# Minibinder design against the DNA-binding protein HU

The target is HU from Bacillota, a small bacterial protein that binds and bends DNA.

Target sequence: MANKQELVDSVAKATGLTKKDATASVDAVFASIEEALKNGEKVQLIGFGNFEVRDRAARKGRNPQTGAEIEIPASKVPAFKPGKALKEAVK

Starting minibinder, 89 residues: SSEFDFSGVNAKEMIKYVTMLIDAAEEGDEDKIEEILKEMAKDGNPELAKAILERIKEIKEESDPEDYADDLYDLFSEIFFEFFMSLAR

Modelled complex:
């Protein structure tokens, strides 16, 4: 089972960092990704995947209760798309 | 915050199944999507699989046919993003 604590432990083991420093590093990675996405930037992690915000234009849809045409408003969708290596790793 | 609850979720299976859902959405393969959700529920994520299915039903009822596959792709890729961000908390 992967969770934040297990990720931190793995980073500390792999790097030789203390758990305190590994925790700070893991926190900084996620904070950096969030900040980049807030600014409309993509985060491309080669061999892992891409984080991005997808822009969805306003479009037509249906009210399912009445059948009437409605407008689905424009929105921003935060997204992760796995890369080839990650897809192969979880097969 | 996320509309999905990831507490207690088996992370390995989550990554596997959501990756498969993204691929199936790109192919427009609804039968495959349903099959993946059934396997996801069986492997210990029944509440998450149910929540995803309910969202798919809403999208199917609201979206024009030409937008449906893209709307599913957006849903699954957003779920994947939200899962990763839940690890930060």
């Amino acid at each position: 089972m992967a969770n934040k604590q297990e990720l931190v432990d793995s980073v500390a083991k792999a790097t030789g960092l203390t758990k305190k420093d590994a925790t700070a590093s893991v926190d900084a990675v996620f904070a950096s990704i969030e900040e980049a996405l807030k600014n409309g930037e993509k985060v491309q992690l080669i061999g892992f995947g891409n984080f991005e915000v997808r822009d969805r234009a306003a479009r037509k849809g249906r009210n399912p209760q009445t059948g009437a045409e409605i407008e689905i408003p424009a929105s921003k969708v935060p997204a992760f798309k796995p890369g080839k290596a990650l897809k192969e790793a979880v097969k | 915050s996320s509309e999905f609850d990831f507490s207690g979720v088996n992370a390995k299976e989550m990554i596997k199944y959501v990756t498969m859902l993204i691929d199936a959405a790109e192919e427009g393969d609804e039968d495959k999507i349903e099959e993946i959700l059934k396997e996801m529920a069986k492997d210990g994520n029944p509440e998450l699989a149910k929540a995803i299915l309910e969202r798919i039903k809403e999208i199917k009822e609201e979206s024009d046919p030409e937008d449906y596959a893209d709307d599913l792709y957006d849903l699954f890729s957003e779920i994947f993003f939200e899962f990763f961000m839940s690890l930060a908390r």

The site on HU spans a hydrophobic patch (Phe30, Leu37, Phe48, Phe51, Phe80), a basic stretch of strand (Arg54 to Arg62) and the C-terminal helix (Lys87, Val90). All structures and binding changes here are computed, not measured. Each candidate is built on the incumbent, the best design so far, and compared with it.

## Lys12 to Arg, Glu62 to Arg

The binder's Lys12, in helix 1, has no steady contact. Its Glu62, in helix 3, hydrogen-bonds backbone to backbone with HU's Arg62 and rests on Pro64. This variant is predicted to be better able to bind and becomes the incumbent.

Arg12 has no steady partner in this model either. The binder's new Arg62 keeps the backbone bond and lies against HU's Ile72, which may suit its long aliphatic stem.

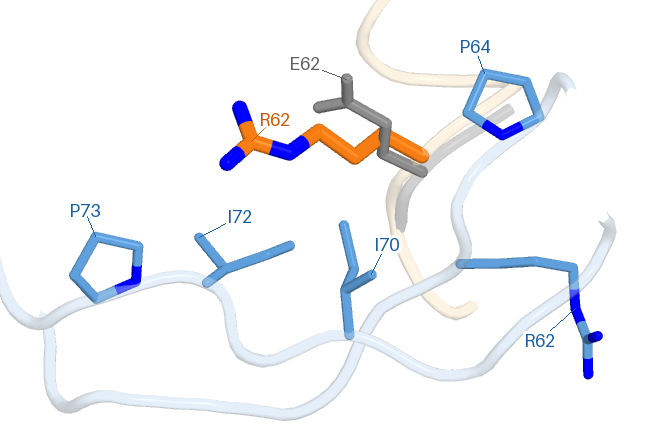
Glu62 to Arg near HU's Arg62, Pro64 and Ile72, with the old side chain gray, the new one orange and target residues blue. Here and below, any dashes link polar atoms that lie close in one sampled model; the discussion ignores those that don't recur across predictions.

## Asp64 to Leu, Asp70 to Glu

The binder's loop residue Asp64 grazes HU's Lys60 and Gly61, while Asp70, in helix 4, just reaches Arg56. The swaps shift predicted binding favorably, and both are carried forward.

Leu64 packs against Lys60 and Gly61, and Glu70 forms salt bridges with Arg54 and Arg56. Glutamate's extra methylene probably brings the charge within reach, though either swap could supply the gain.

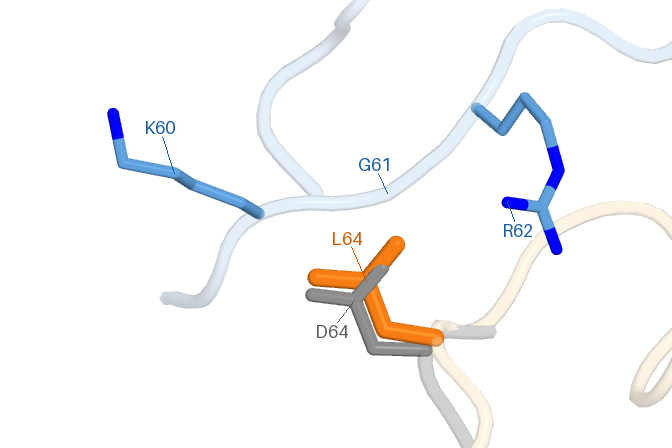
Asp64 to Leu beside HU's Lys60, Gly61 and Arg62.

## Gly8 to Tyr, Arg12 to Trp

The binder's loop residue Gly8 brushes HU's Met1. In the incumbent's model, Arg12 now hydrogen-bonds to the backbone of HU's Ala89 and leans on Val90. The candidate is predicted to engage HU less strongly and is dropped.

Tyr8 lies on Met1, Trp12 turns to HU's Ala2, and the binder's Ile15 leaves Val90. The rings may pull helix 1 out of position.

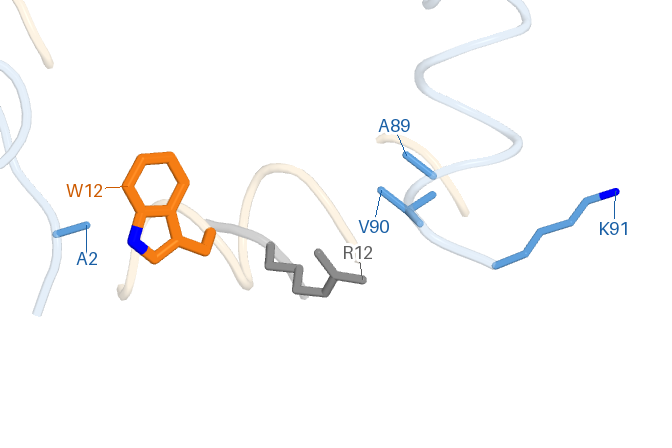
Arg12 to Trp with HU's Ala2, Ala89, Val90 and Lys91.

## Val9 to Ile, Ala88 to Leu

The binder's loop residue Val9 skims HU's Met1 and Ala2, and Ala88, late in helix 4, sits on Phe30. The modelled interaction suffers, so the incumbent stays.

Ile9 finds no steady partner, Leu88 still meets Phe30, and the binder's Lys16 loses HU's Val90. The added bulk gains no new partner and may be awkward to accommodate.

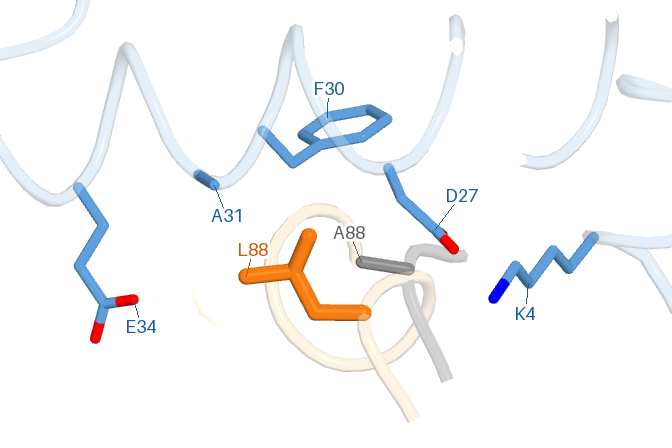
Ala88 to Leu near HU's Asp27, Phe30 and Glu34.

## Arg12 to Ile, Glu70 to Asp

The binder's Arg12 contacts HU's Ala89 and Val90, and Glu70 bridges Arg54 and Arg56. Versus the incumbent, this candidate is predicted to bind far worse and is discarded.

Ile12 only grazes HU's Ala2, and Asp70 loses both salt bridges. This supports the idea that position 70 needs glutamate's reach, although the loss at position 12 may also contribute.

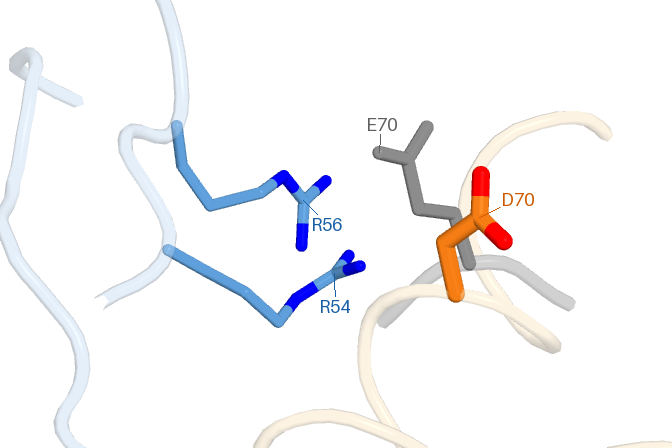
Glu70 to Asp facing HU's Arg54 and Arg56.

## Asp23 to Asn, Asp74 to Asn

The binder's Asp23, in helix 1, pairs with HU's Lys87, and Asp74, in helix 4, with Arg54 and Arg56. The variant is expected to be less able to bind and is not kept.

Asn23 merely rests on Lys87, Asn74 hydrogen-bonds to Arg54, and the salt bridge from the binder's Glu26 to HU's Lys81 also disappears. The amides preserve shape but remove charge, the likely cost on so basic a surface.

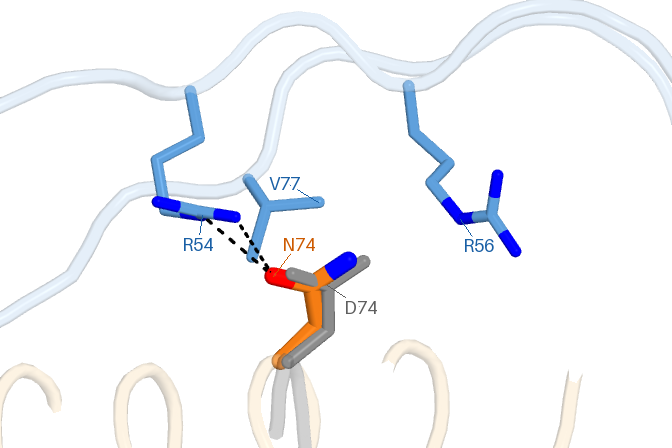
Asp74 to Asn with HU's Arg54, Arg56 and Val77.

## Arg12 to Phe, Glu78 to Val

The binder's Arg12 lies at HU's Ala89 and Val90, while Glu78, in helix 4, covers Val77 and Pro78. Predicted binding shifts unfavorably, and the incumbent stands.

Val78 retains only Pro78. Phe12 moves to HU's Glu6 and Leu7, and the binder's Ser77 loses its backbone bond to HU's Phe80. The ring seems to favor a different pose that sacrifices existing contacts.

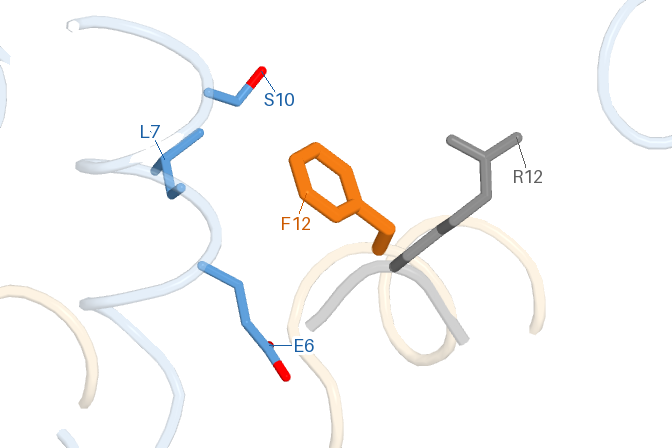
Arg12 to Phe near HU's Glu6, Leu7 and Ser10, with the old binder laid onto the new pose.

## Ala11 to Met, Arg12 to Lys

In binder helix 1, Ala11 rests on HU's Ala2, and Arg12 reaches Ala89 and Val90. The candidate is modelled to engage HU about as strongly as the incumbent, which stays.

Met11 scarcely meets Ala2, and Lys12 has no steady contact. Arginine's hydrogen bond thus appears dispensable, and the earlier hydrophobic swaps at position 12 may have cost more by disturbing the pose.

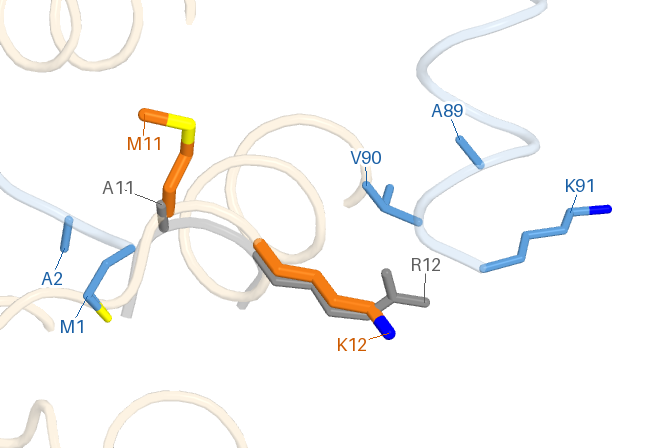
Ala11 to Met and Arg12 to Lys with HU's Met1, Ala2, Ala89 and Val90.

## Glu61 to Ala, Arg62 to Ile, Ala88 to Gly, Arg89 to Gln

The binder's Glu61 rests on HU's Pro64, and its Arg62 bonds to the backbone of HU's Arg62. At the binder's C-terminus, Ala88 contacts HU's Phe30 and Arg89 skims Lys4. The predicted interaction benefits, and all four swaps enter the incumbent.

Ile62 keeps the backbone bond and packs on HU's Pro64 and Ile72, while Ala61, Gly88 and Gln89 touch only lightly. Hydrophobic packing at position 62 is a plausible cause, as is less positive charge near a basic target, but no swap is isolated.

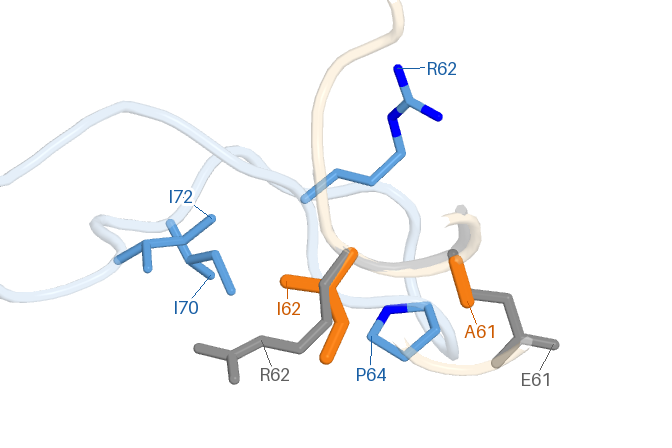
Arg62 to Ile and Glu61 to Ala beside HU's Arg62, Pro64, Ile70 and Ile72.

## Lys60 to Arg, Phe84 to Val

The binder's Lys60, in helix 3, grazes HU's Arg62. Phe84, in helix 4, sits among HU's Phe48, Phe51 and Phe80. This candidate is predicted to bind about equally well and is not adopted.

Arg60 adds a backbone hydrogen bond to HU's Arg62, and Val84 keeps Phe51 and Phe80 but loses Phe48. Either the changes offset each other or a smaller hydrophobic residue suffices.

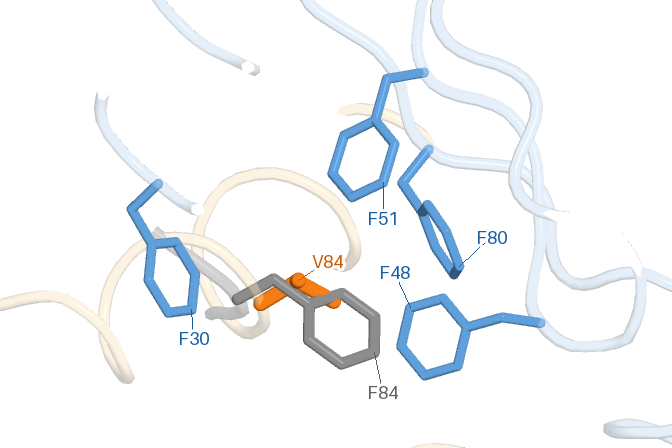
Phe84 to Val among HU's Phe30, Phe48, Phe51 and Phe80.

## Ser77 to Gln, Gly88 to Glu

In binder helix 4, Ser77 contacts HU's Ala79 and the backbone of HU's Phe80, while Gly88 brushes Lys4, Asp27 and Phe30. The variant is predicted to be far less able to bind and is set aside.

Gln77 preserves serine's contacts. Glu88 lies on Phe30 but close to HU's Glu34, making charge repulsion a likely contributor.

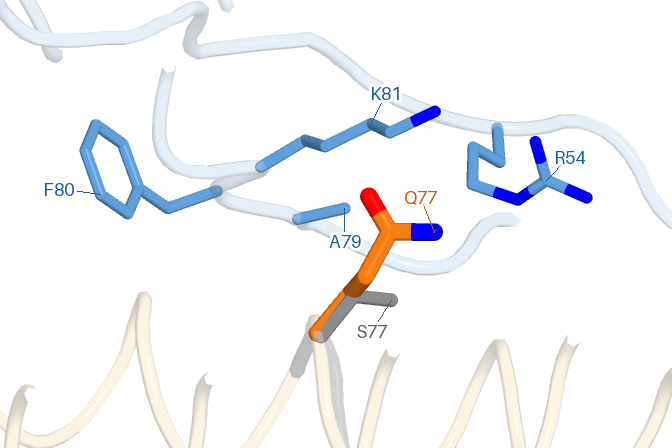
Ser77 to Gln near HU's Ala79, Phe80 and Lys81.

## Lys16 to Arg, Ser77 to Tyr

The binder's Lys16, in helix 1, leans on HU's Val90, and Ser77 adjoins HU's Ala79 and Phe80. The swaps leave predicted binding roughly where it was, and neither is kept.

Arg16 hardly reaches Val90, and the binder's Asp23 loses its salt bridge. Tyr77 keeps serine's contacts and adds HU's Lys81. This apparent room at position 77 points further toward Glu88 as the previous candidate's problem.

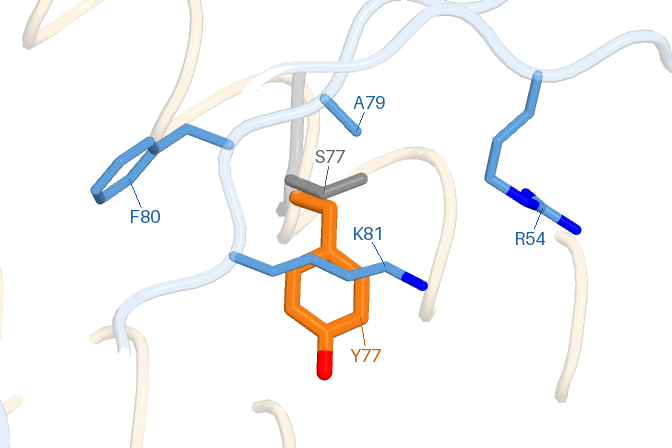
Ser77 to Tyr near HU's Ala79, Phe80 and Lys81.

## Ala11 to Asn, Ile62 to Leu

The binder's Ala11 now just touches HU's Met1, and Ile62 covers Pro64 and Ile72. The candidate is computed to engage HU about as strongly as the incumbent, which remains.

Asn11 hydrogen-bonds to the backbone of HU's Ala2, while the binder's Leu87 loses Ala2 and Asn3. Leu62 keeps its backbone bond and trades Pro64 for HU's Ile70, so either branched side chain seems to fit.

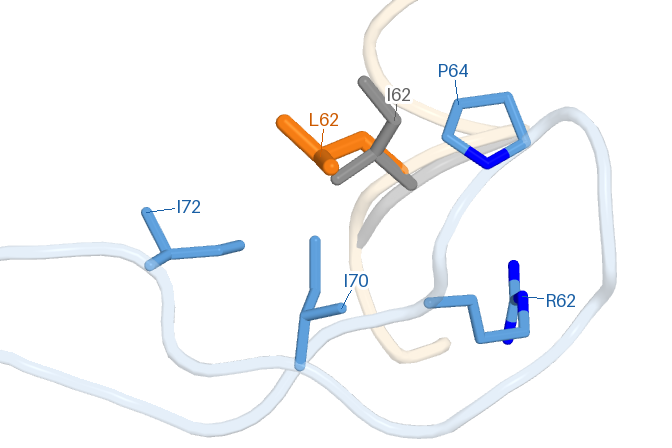
Ile62 to Leu with HU's Arg62, Pro64, Ile70 and Ile72.

## Thr19 to Ser, Phe80 to Ala

The binder's Thr19, in helix 1, contacts HU's Pro82 and Lys87. Its Phe80, in helix 4, packs against HU's Phe80 and Pro82. The modelled interaction benefits, and this becomes the incumbent.

Ser19 keeps Lys87, and Ala80 keeps HU's Phe80. The binder's Ile15 now reaches Pro82, Ile22 reaches Lys81, and Phe84 trades HU's Phe80 for Phe30. Trimming both side chains may let their neighbors settle closer.

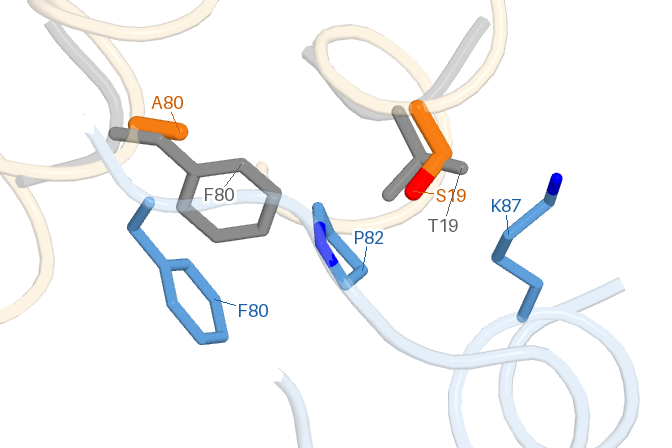
Thr19 to Ser and Phe80 to Ala beside HU's Phe80, Pro82 and Lys87.

## Lys16 to Met, Glu26 to Leu

In binder helix 1, Lys16 rests on HU's Val90, and Glu26 pairs with Lys81. Predicted binding is about equal to the incumbent's, so the swaps are not retained.

Met16 still covers Val90, while Leu26 barely reaches Lys81. That salt bridge may be worth little, unless methionine compensates for its loss.

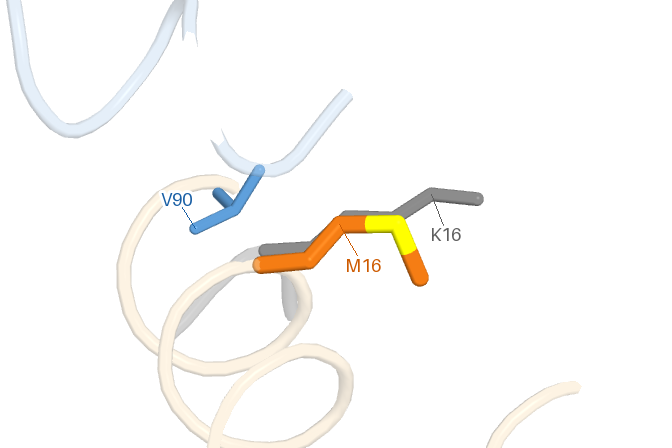
Lys16 to Met against HU's Val90.

## Ile22 to Met, Phe84 to Ile

The binder's Ile22, in helix 1, lies on HU's Lys81, and Phe84 contacts Phe30, Ile33, Phe48 and Phe51. The variant is expected to be about as able to bind, leaving the incumbent in place.

Met22 adds HU's Pro82, while Ile84 settles for HU's Phe51 and Phe80. As with valine, position 84 seems to manage without a ring.

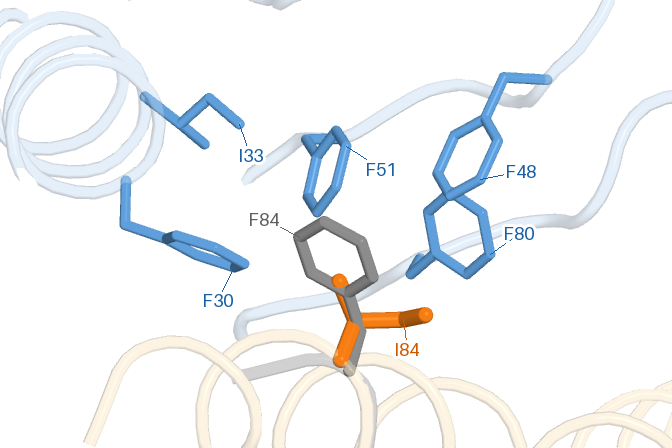
Phe84 to Ile among HU's Phe30, Ile33, Phe48, Phe51 and Phe80.

## Ile22 to Glu, Phe81 to Val

The binder's Ile22 rests on HU's Lys81, and Phe81, in helix 4, nestles among Leu37, Phe51, Pro78 and Ala79. The swaps shift predicted binding unfavorably and are dropped.

Glu22 only grazes Lys81, forming no salt bridge. Val81 loses Leu37 and Phe51, suggesting that it is too short for the pocket, though both swaps may share the cost.

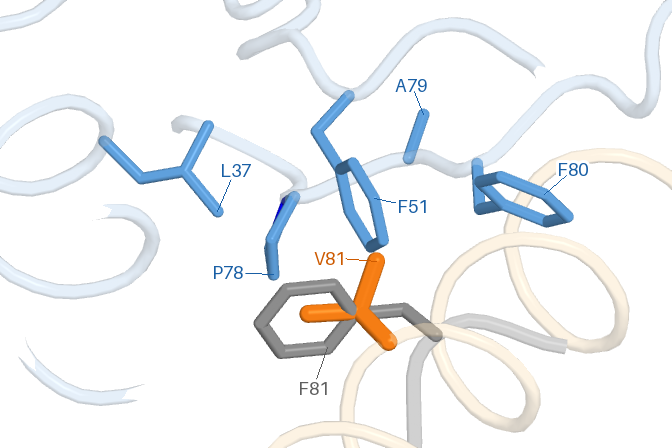
Phe81 to Val with HU's Leu37, Phe51, Pro78, Ala79 and Phe80.

## The resulting design

The overall best is the incumbent formed by Thr19 to Ser and Phe80 to Ala. It also carries Arg12, Ala61, Ile62, Leu64, Glu70, Gly88 and Gln89. It is predicted to bind far better than the start, with a confidently modelled interface.

Final sequence: SSEFDFSGVNAREMIKYVSMLIDAAEEGDEDKIEEILKEMAKDGNPELAKAILERIKEIKAISLPEDYAEDLYDLFSEIAFEFFMSLGQ

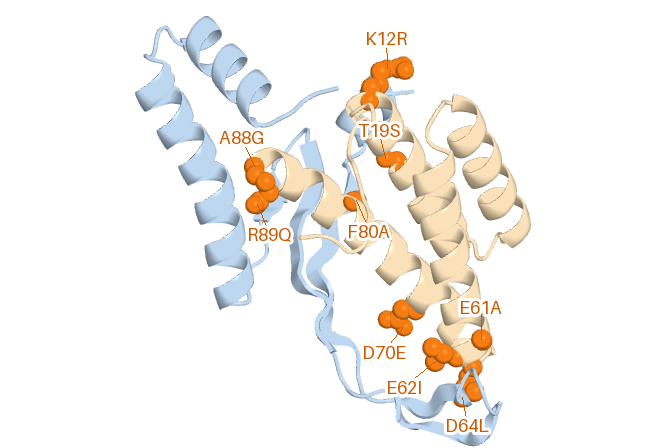
The final complex, with HU pale blue, the binder pale orange and side chains that differ from the start as orange spheres.

## What HU wants from a binder

Because swaps were made in groups, preferences at single positions are inferences. The predictions favor an acidic face on binder helix 4, with Asp67, Glu70, Asp71 and Asp74 meeting HU's Arg54, Arg56 and Arg59. In helix 1, they favor Asp23 opposite HU's Lys87.

Against HU's hydrophobic patch, they favor phenylalanine at binder position 81 and a hydrophobic residue at 84, with small residues at 19 and 80. Isoleucine or leucine at binder position 62 packs on HU's Ile72 while pairing with its strand backbone, and Leu64 covers HU's Lys60 and Gly61.

The predictions disfavor shortening the binder's Glu70, neutralizing Asp23 and Asp74 together, and replacing Arg12 with a large hydrophobic residue. Binder position 88 appears best kept small and, with HU's Glu34 nearby, free of negative charge.